# Designing a minibinder for an Enterococcaceae DNA primase/polymerase

The target is a DNA primase/polymerase from Enterococcaceae.

Target sequence: MANNYQAATELQKSGWSIYPLSPGTKIPIKGSSGWNDATNDSNQINEWWTEDATRNIGLMLEDHQMVVVDLDQHSETRNGVENYKKLASMYDPFPSTYTEITPGKGIHFFFKIPDGVIIQQETGAFADIFGRDDKGKSLSGIDIITKGVPIAPTMIISRSVGRAYEPIENVSLNNIAPAPDWLVNLLLKKPQEIKTQYRPVAKTGTAKKLDMIVQGAGEGSRNDHLTKLCGWLLWHGVDNQTLAELIYTANAYNEPPLKDKEVNQIIRSMIKKDLRGKAHGS

Starting binder: MKEKILKILGLDEEEVEELVPLNYKDPWDFQDSLEEYLKFLRDQGEISEEEYEKKSEMLDIGMEMYWENGSADVLDLESVEEEYEKRAQ

All structures and binding effects here are computed rather than measured, and may be mistaken.

1. The first variant makes the swap Tyr66Thr in the binder's helix 4, where the tyrosine has no steady contact with the target. Predicted affinity is about unchanged, so the starting binder remains the reference, the best design so far. Thr66 finds no steady partner either, although the pose shifts and binder Lys86 stops resting against target Gly104.

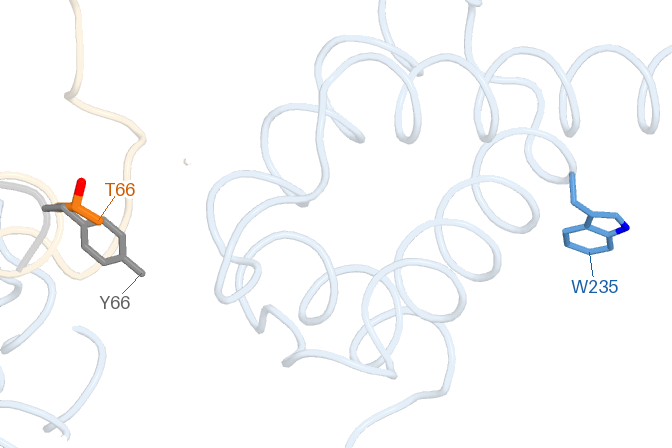
Tyr66Thr, with the old side chain in gray, the new one in orange and target Trp235 in blue. Dashes in these pictures mark polar contacts in a single prediction; a bond that most other predictions lack is treated as absent in the text.

2. Glu57Trp, Asp73Leu and Tyr84Glu come together. Binder Glu57, in helix 4, hydrogen-bonds to target Ser158 and forms a salt bridge with Arg159. Tyr84, in helix 5, lies against that arginine and hydrogen-bonds to it, while loop residue Asp73 has no steady partner. Predicted affinity falls, and the binder cannot be placed with confidence. Disrupting the contacts around Arg159 is a plausible cause, though no swap can be singled out.

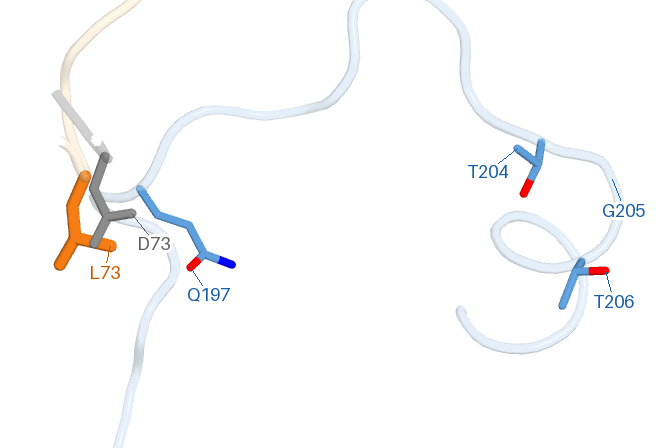
Asp73Leu, with target Gln197, Thr204, Gly205 and Thr206.

3. This variant pairs Lys4Gln with Trp28Leu. Lys4, in helix 1, makes no consistent contact, but Trp28, in helix 3, lies along the target loop from Pro28 to Ser32 and hydrogen-bonds to the Pro28 backbone. Predicted affinity decreases, and no reliable pose emerges. Leucine's side chain cannot donate that hydrogen bond, which makes it the likelier culprit.

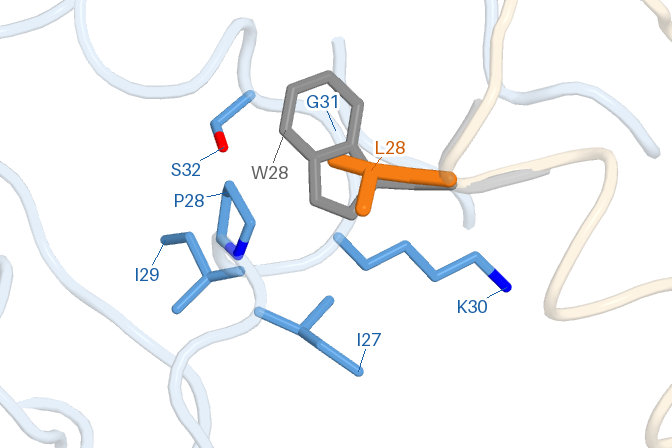
Trp28Leu, with target residues Ile27 through Ser32.

4. Lys25Glu changes a binder loop residue with no steady contact, and Ala88Lys changes a helix 5 residue that only grazes target Arg159. The pair lowers predicted affinity and leaves the pose uncertain. The old contacts offer little explanation.

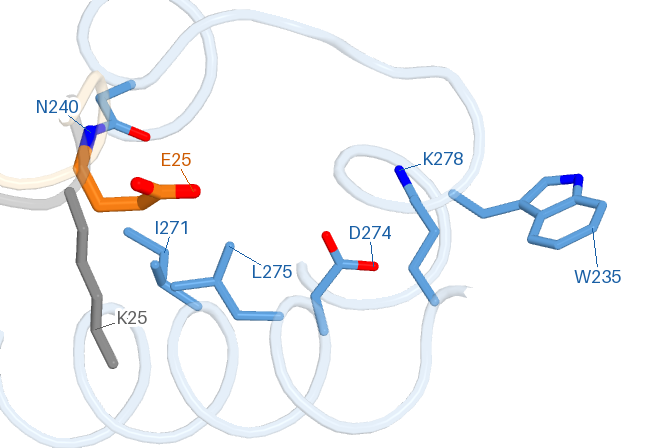
Lys25Glu, with target residues including Trp235, Asp274 and Lys278.

5. Lys25Asp alters the same loop lysine on its own. Predicted affinity falls, again without a dependable pose. Both variants with an acid here fare poorly, hinting that charge matters at this position, but no direct contact accounts for it.

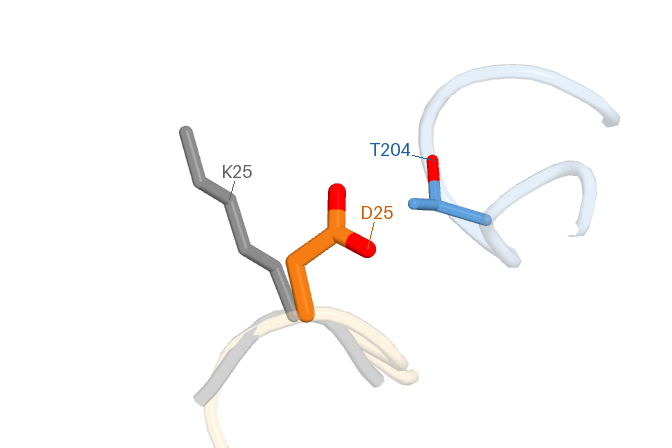
Lys25Asp, with target Thr204.

6. Trp67Phe and Glu68Met change neighbors in helix 4. Trp67 rests on target Pro28. Glu68 lies against target Lys26, forms a salt bridge with it, and hydrogen-bonds through its backbone to Gln121. Predicted affinity rises, and this variant becomes the reference. In a shifted pose, Phe67 touches both Ile27 and Pro28, while Met68 keeps the backbone bond and settles against target Ile145, Val149 and Pro150. Burying this nonpolar surface probably outweighs the lost salt bridge, though the credit belongs to the pair.

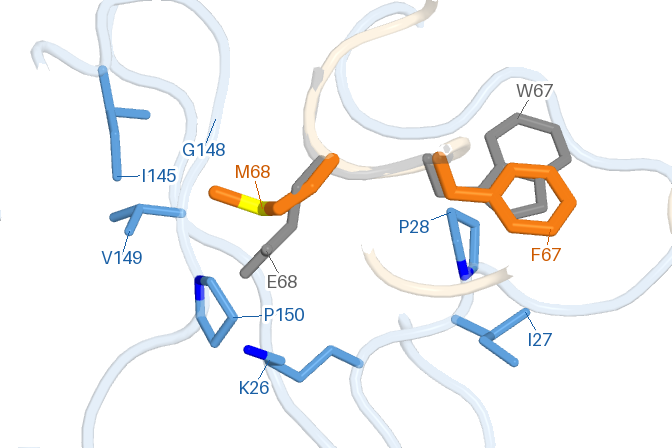
Trp67Phe and Glu68Met, with target Lys26 through Pro28, Ile145 and Gly148 through Pro150.

7. Phe67Met replaces the ring that now sits on target Ile27 and Pro28. The result is a decrease in predicted affinity. Met67 reaches the same residues, so the difference may lie in the fit: a flat, rigid ring could cover proline better than a flexible chain does.

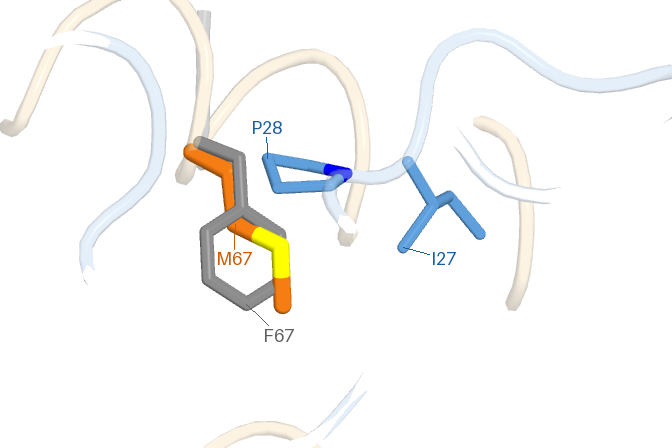
Phe67Met, with target Ile27 and Pro28.

8. Next come Glu57Leu, Phe67Tyr and Glu78Asp. Glu57 engages target Ser158 and Arg159, and Phe67 covers Ile27 and Pro28. Glu78, in helix 5, forms a salt bridge with target Arg78 while sitting near the like-charged Asp133. Predicted affinity falls sharply, and the binder's placement becomes unreliable. Leucine cannot pair with Arg159, and the shorter aspartate may struggle to reach Arg78, but the swaps' effects cannot be separated.

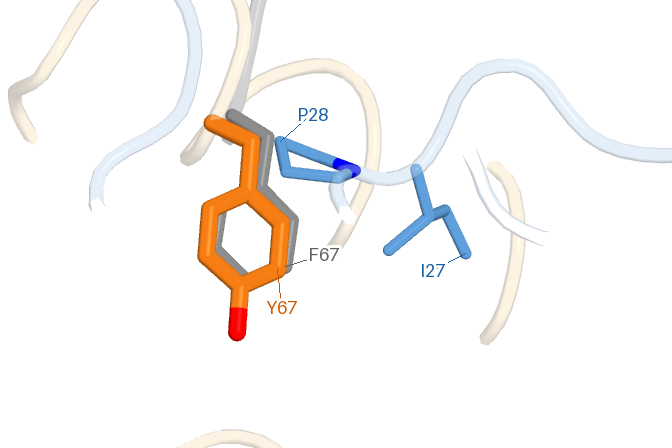
Phe67Tyr, with target Ile27 and Pro28.

9. Phe67Val is combined with Ala88Glu, changing the ring on target Ile27 and Pro28 and the alanine that brushes Arg159. A large decrease in predicted affinity follows, with no convincing pose. Valine is short and a poor helix former, which may explain the result, although Glu88 could contribute.

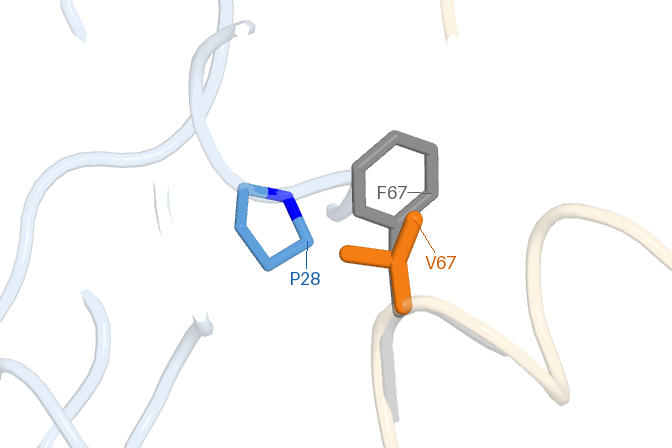
Phe67Val, with target Pro28.

10. This variant carries Asp32Thr, Gly70Asp and Arg87Lys. In the reference, Asp32 in helix 3 only skims target Lys30, and loop residue Gly70 just reaches target Trp35. Arg87, in helix 5, leans on target Ser158, makes a backbone hydrogen bond to Arg163 and sits near the like-charged Lys26. Predicted affinity drops steeply, and the pose is unresolved. The binder's loop may need glycine's flexibility, or lysine may fit less well than arginine, but neither idea is tested alone.

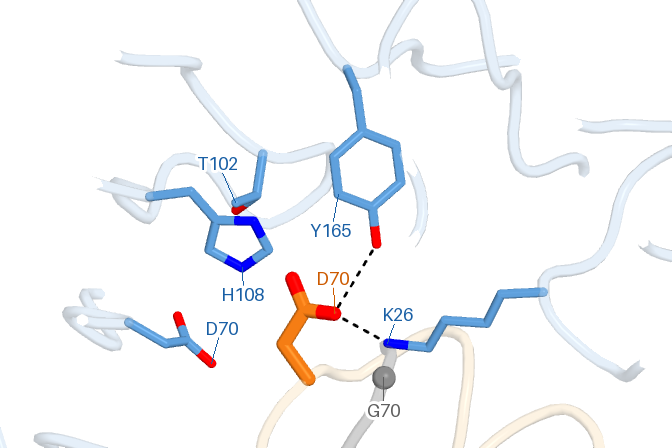
Gly70Asp, with target Lys26, Asp70, Thr102, His108 and Tyr165.

11. Glu57Tyr changes only the glutamate that bonds to target Ser158 and Arg159. Predicted affinity decreases greatly, and no trustworthy pose is found. Tyrosine is bulky and uncharged, so the likely cause is a lost salt bridge, perhaps made worse by crowding.

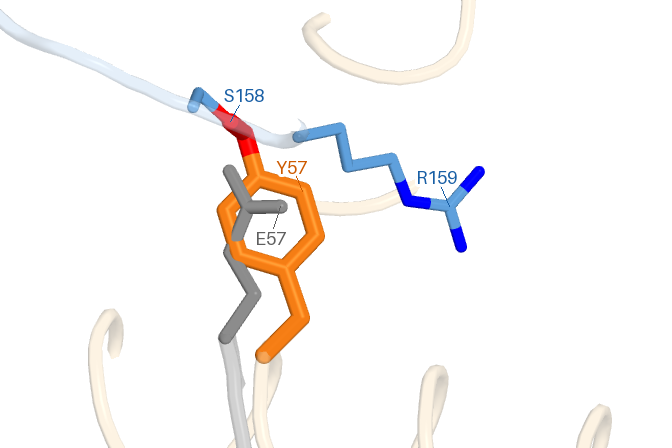
Glu57Tyr, with target Ser158 and Arg159.

12. Glu57Lys and Phe67Met alter both the partner of target Arg159 and the ring over Ile27 and Pro28. Predicted affinity falls a long way, leaving the binder's position in doubt. Phe67Met alone costs less, which points to an added penalty from Lys57, plausibly repulsion from the arginine.

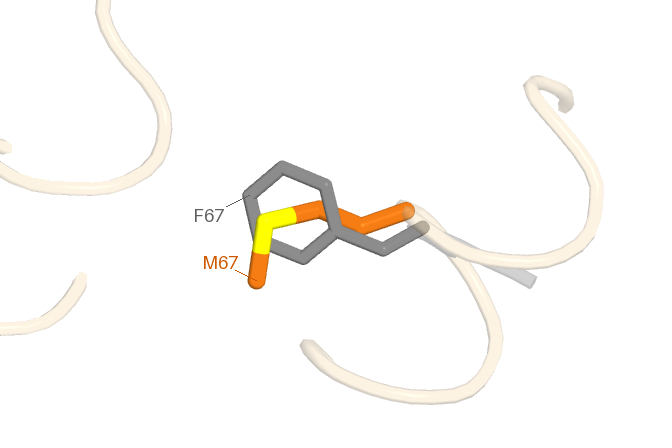
Phe67Met, with no target residue close enough to be drawn.

13. Trp28Met replaces the binder ring that spans target Pro28 to Ser32 and bonds to that loop's backbone. There is a steep fall in predicted affinity, and the model settles on no clear pose. Like leucine, methionine offers neither a ring nor a side-chain hydrogen bond donor, suggesting that hydrophobicity alone is not enough here.

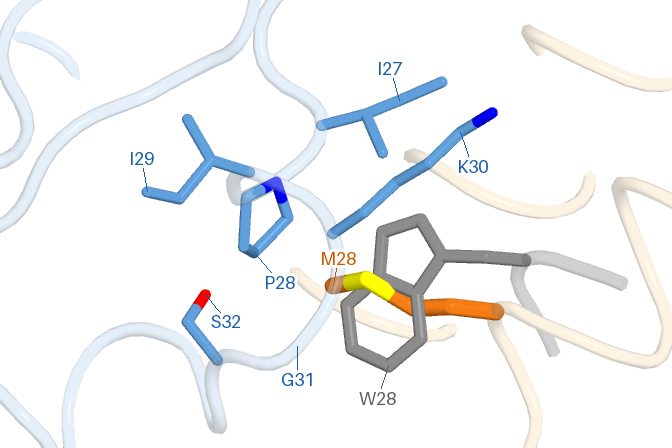
Trp28Met, with target residues Ile27 through Ser32.

14. Trp28His exchanges the same tryptophan, with its loop packing and its bond to target Pro28. Predicted affinity increases greatly, and His28 joins Phe67 and Met68 in the reference. The histidine hydrogen-bonds to the backbone of target Pro28 and Ile29 and nestles against Ile29 and Lys30. Elsewhere, binder Asn69 gains a hydrogen bond to target Gln121 and a backbone one to Lys147. Histidine and tryptophan both have a ring NH, which seems to suit this loop's exposed backbone.

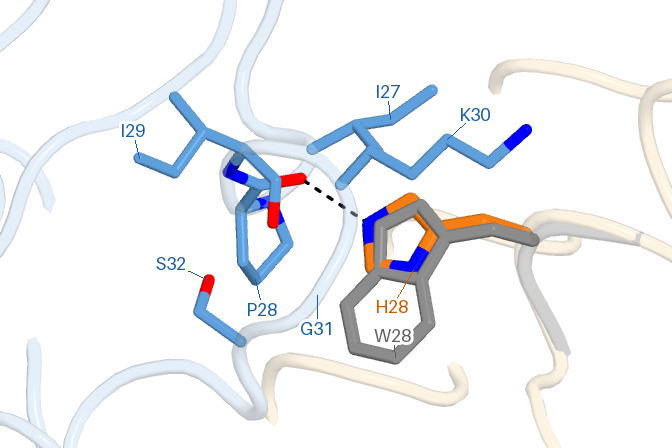
Trp28His, with target residues Ile27 through Ser32.

15. His28Trp arrives with Phe40Ile and Asp60Ile. His28 bonds to target Pro28 and Ile29, Phe40 in helix 3 has no steady contact, and Asp60 in helix 4 lightly brushes target Ile27. Predicted affinity rises, and all three swaps pass into the reference. Trp28 bonds to Pro28 and covers the loop through Gly31, and Ile60 meets target Thr25. Binder Met63 and Glu57 gain packing against Ile27 and Ser158, respectively, while Asn69 loses its recently added bonds. Only the two isoleucines distinguish this design from variant 6, so together they appear to help, probably through added nonpolar contact along helix 4. Whether tryptophan beats histidine alongside them is untested.

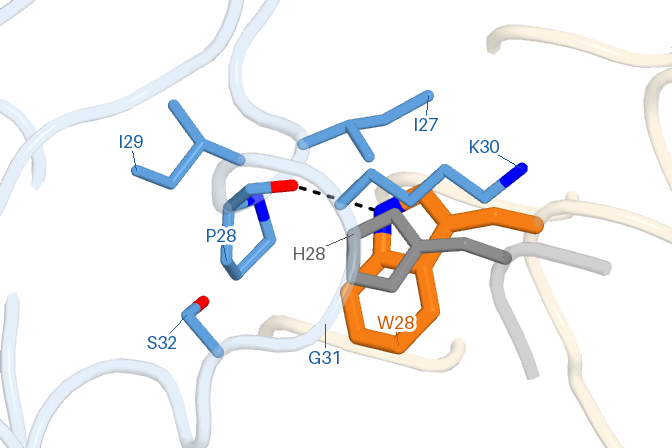
His28Trp, with target residues Ile27 through Ser32.

16. Gln31Ile and Met68Leu change a helix 3 residue at the fringe of target Ile27 and the methionine lying on Ile145, Val149 and Pro150. Predicted affinity holds about level, so the reference stays. Ile31 still only grazes Ile27, and Leu68 keeps the backbone bond to Gln121 but leaves the nonpolar patch. Binder Ile60 takes over from Met63 against Ile27. Either the patch matters less than it appears to, or the other changes compensate.

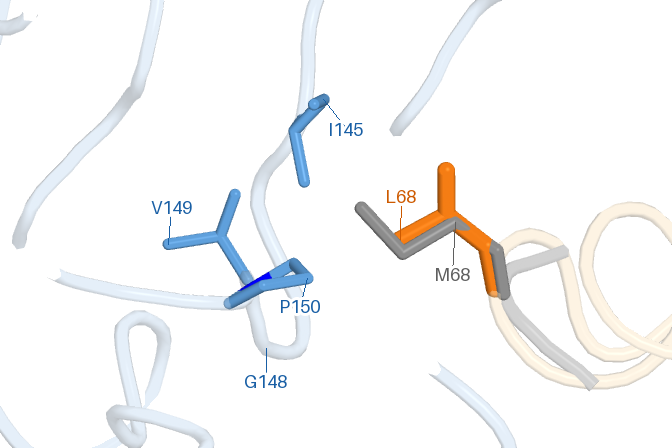
Met68Leu, with target Ile145, Gly148, Val149 and Pro150.

17. Phe67Tyr, this time alone, adds a hydroxyl to the ring on target Ile27 and Pro28. Predicted affinity decreases. Tyr67 keeps both partners, so the cost may come from bringing a polar group to a nonpolar surface with no hydrogen bond in return.

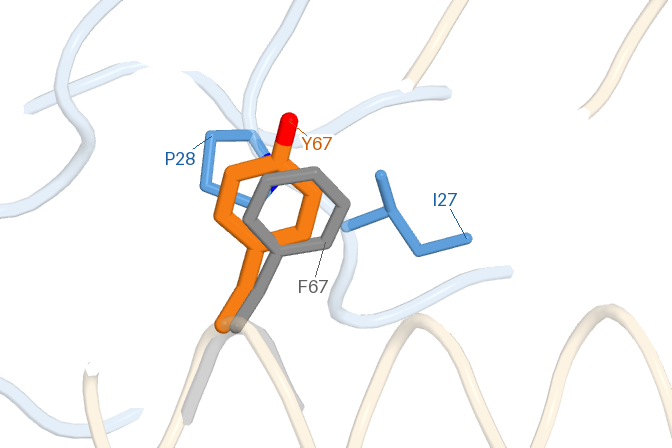
Phe67Tyr, with target Ile27 and Pro28.

The best design overall is variant 15, which differs from the start by Phe40Ile, Asp60Ile, Trp67Phe and Glu68Met. Its predicted affinity is far higher than the starting binder's, and its interface is modelled with confidence.

Final binder: MKEKILKILGLDEEEVEELVPLNYKDPWDFQDSLEEYLKILRDQGEISEEEYEKKSEMLIIGMEMYFMNGSADVLDLESVEEEYEKRAQ

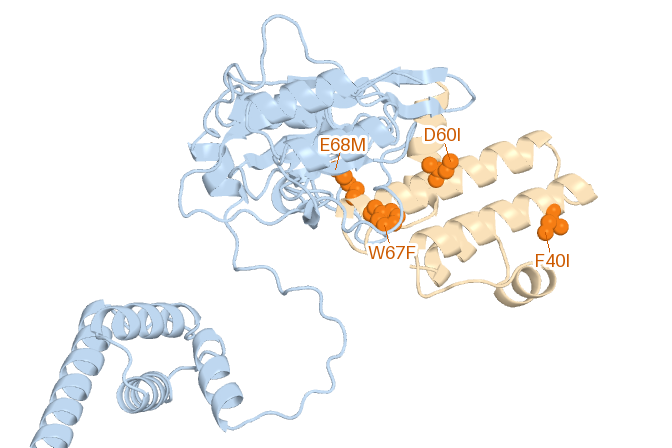
The final complex, with the target in pale blue, the binder in pale orange and side chains that differ from the start as orange spheres.

The predictions favor a binder that holds the target loop from Thr25 to Gly31 with both hydrogen bonds and nonpolar packing. Binder position 28 does best with a ring that can donate a hydrogen bond, either histidine or tryptophan. Position 67 prefers phenylalanine against target Ile27 and Pro28. Nonpolar side chains also appear to suit positions 60 and 68, although neither is tested alone and leucine may serve in place of Met68.

On the polar side of the interface, the predictions favor glutamate at binder position 57, facing target Ser158 and Arg159, with Tyr84 also engaging the arginine. The final model adds salt bridges from binder Asp29 to target Lys30, Asp76 to Lys137, Glu78 and Glu82 to Arg78, and Lys86 to Asp72, though their individual worth is unknown. The swaps to avoid, by these predictions, are those that remove or reverse the charge at 57, put a ringless nonpolar side chain at 28, bring methionine, tyrosine or probably valine to 67, or place an acid at 25.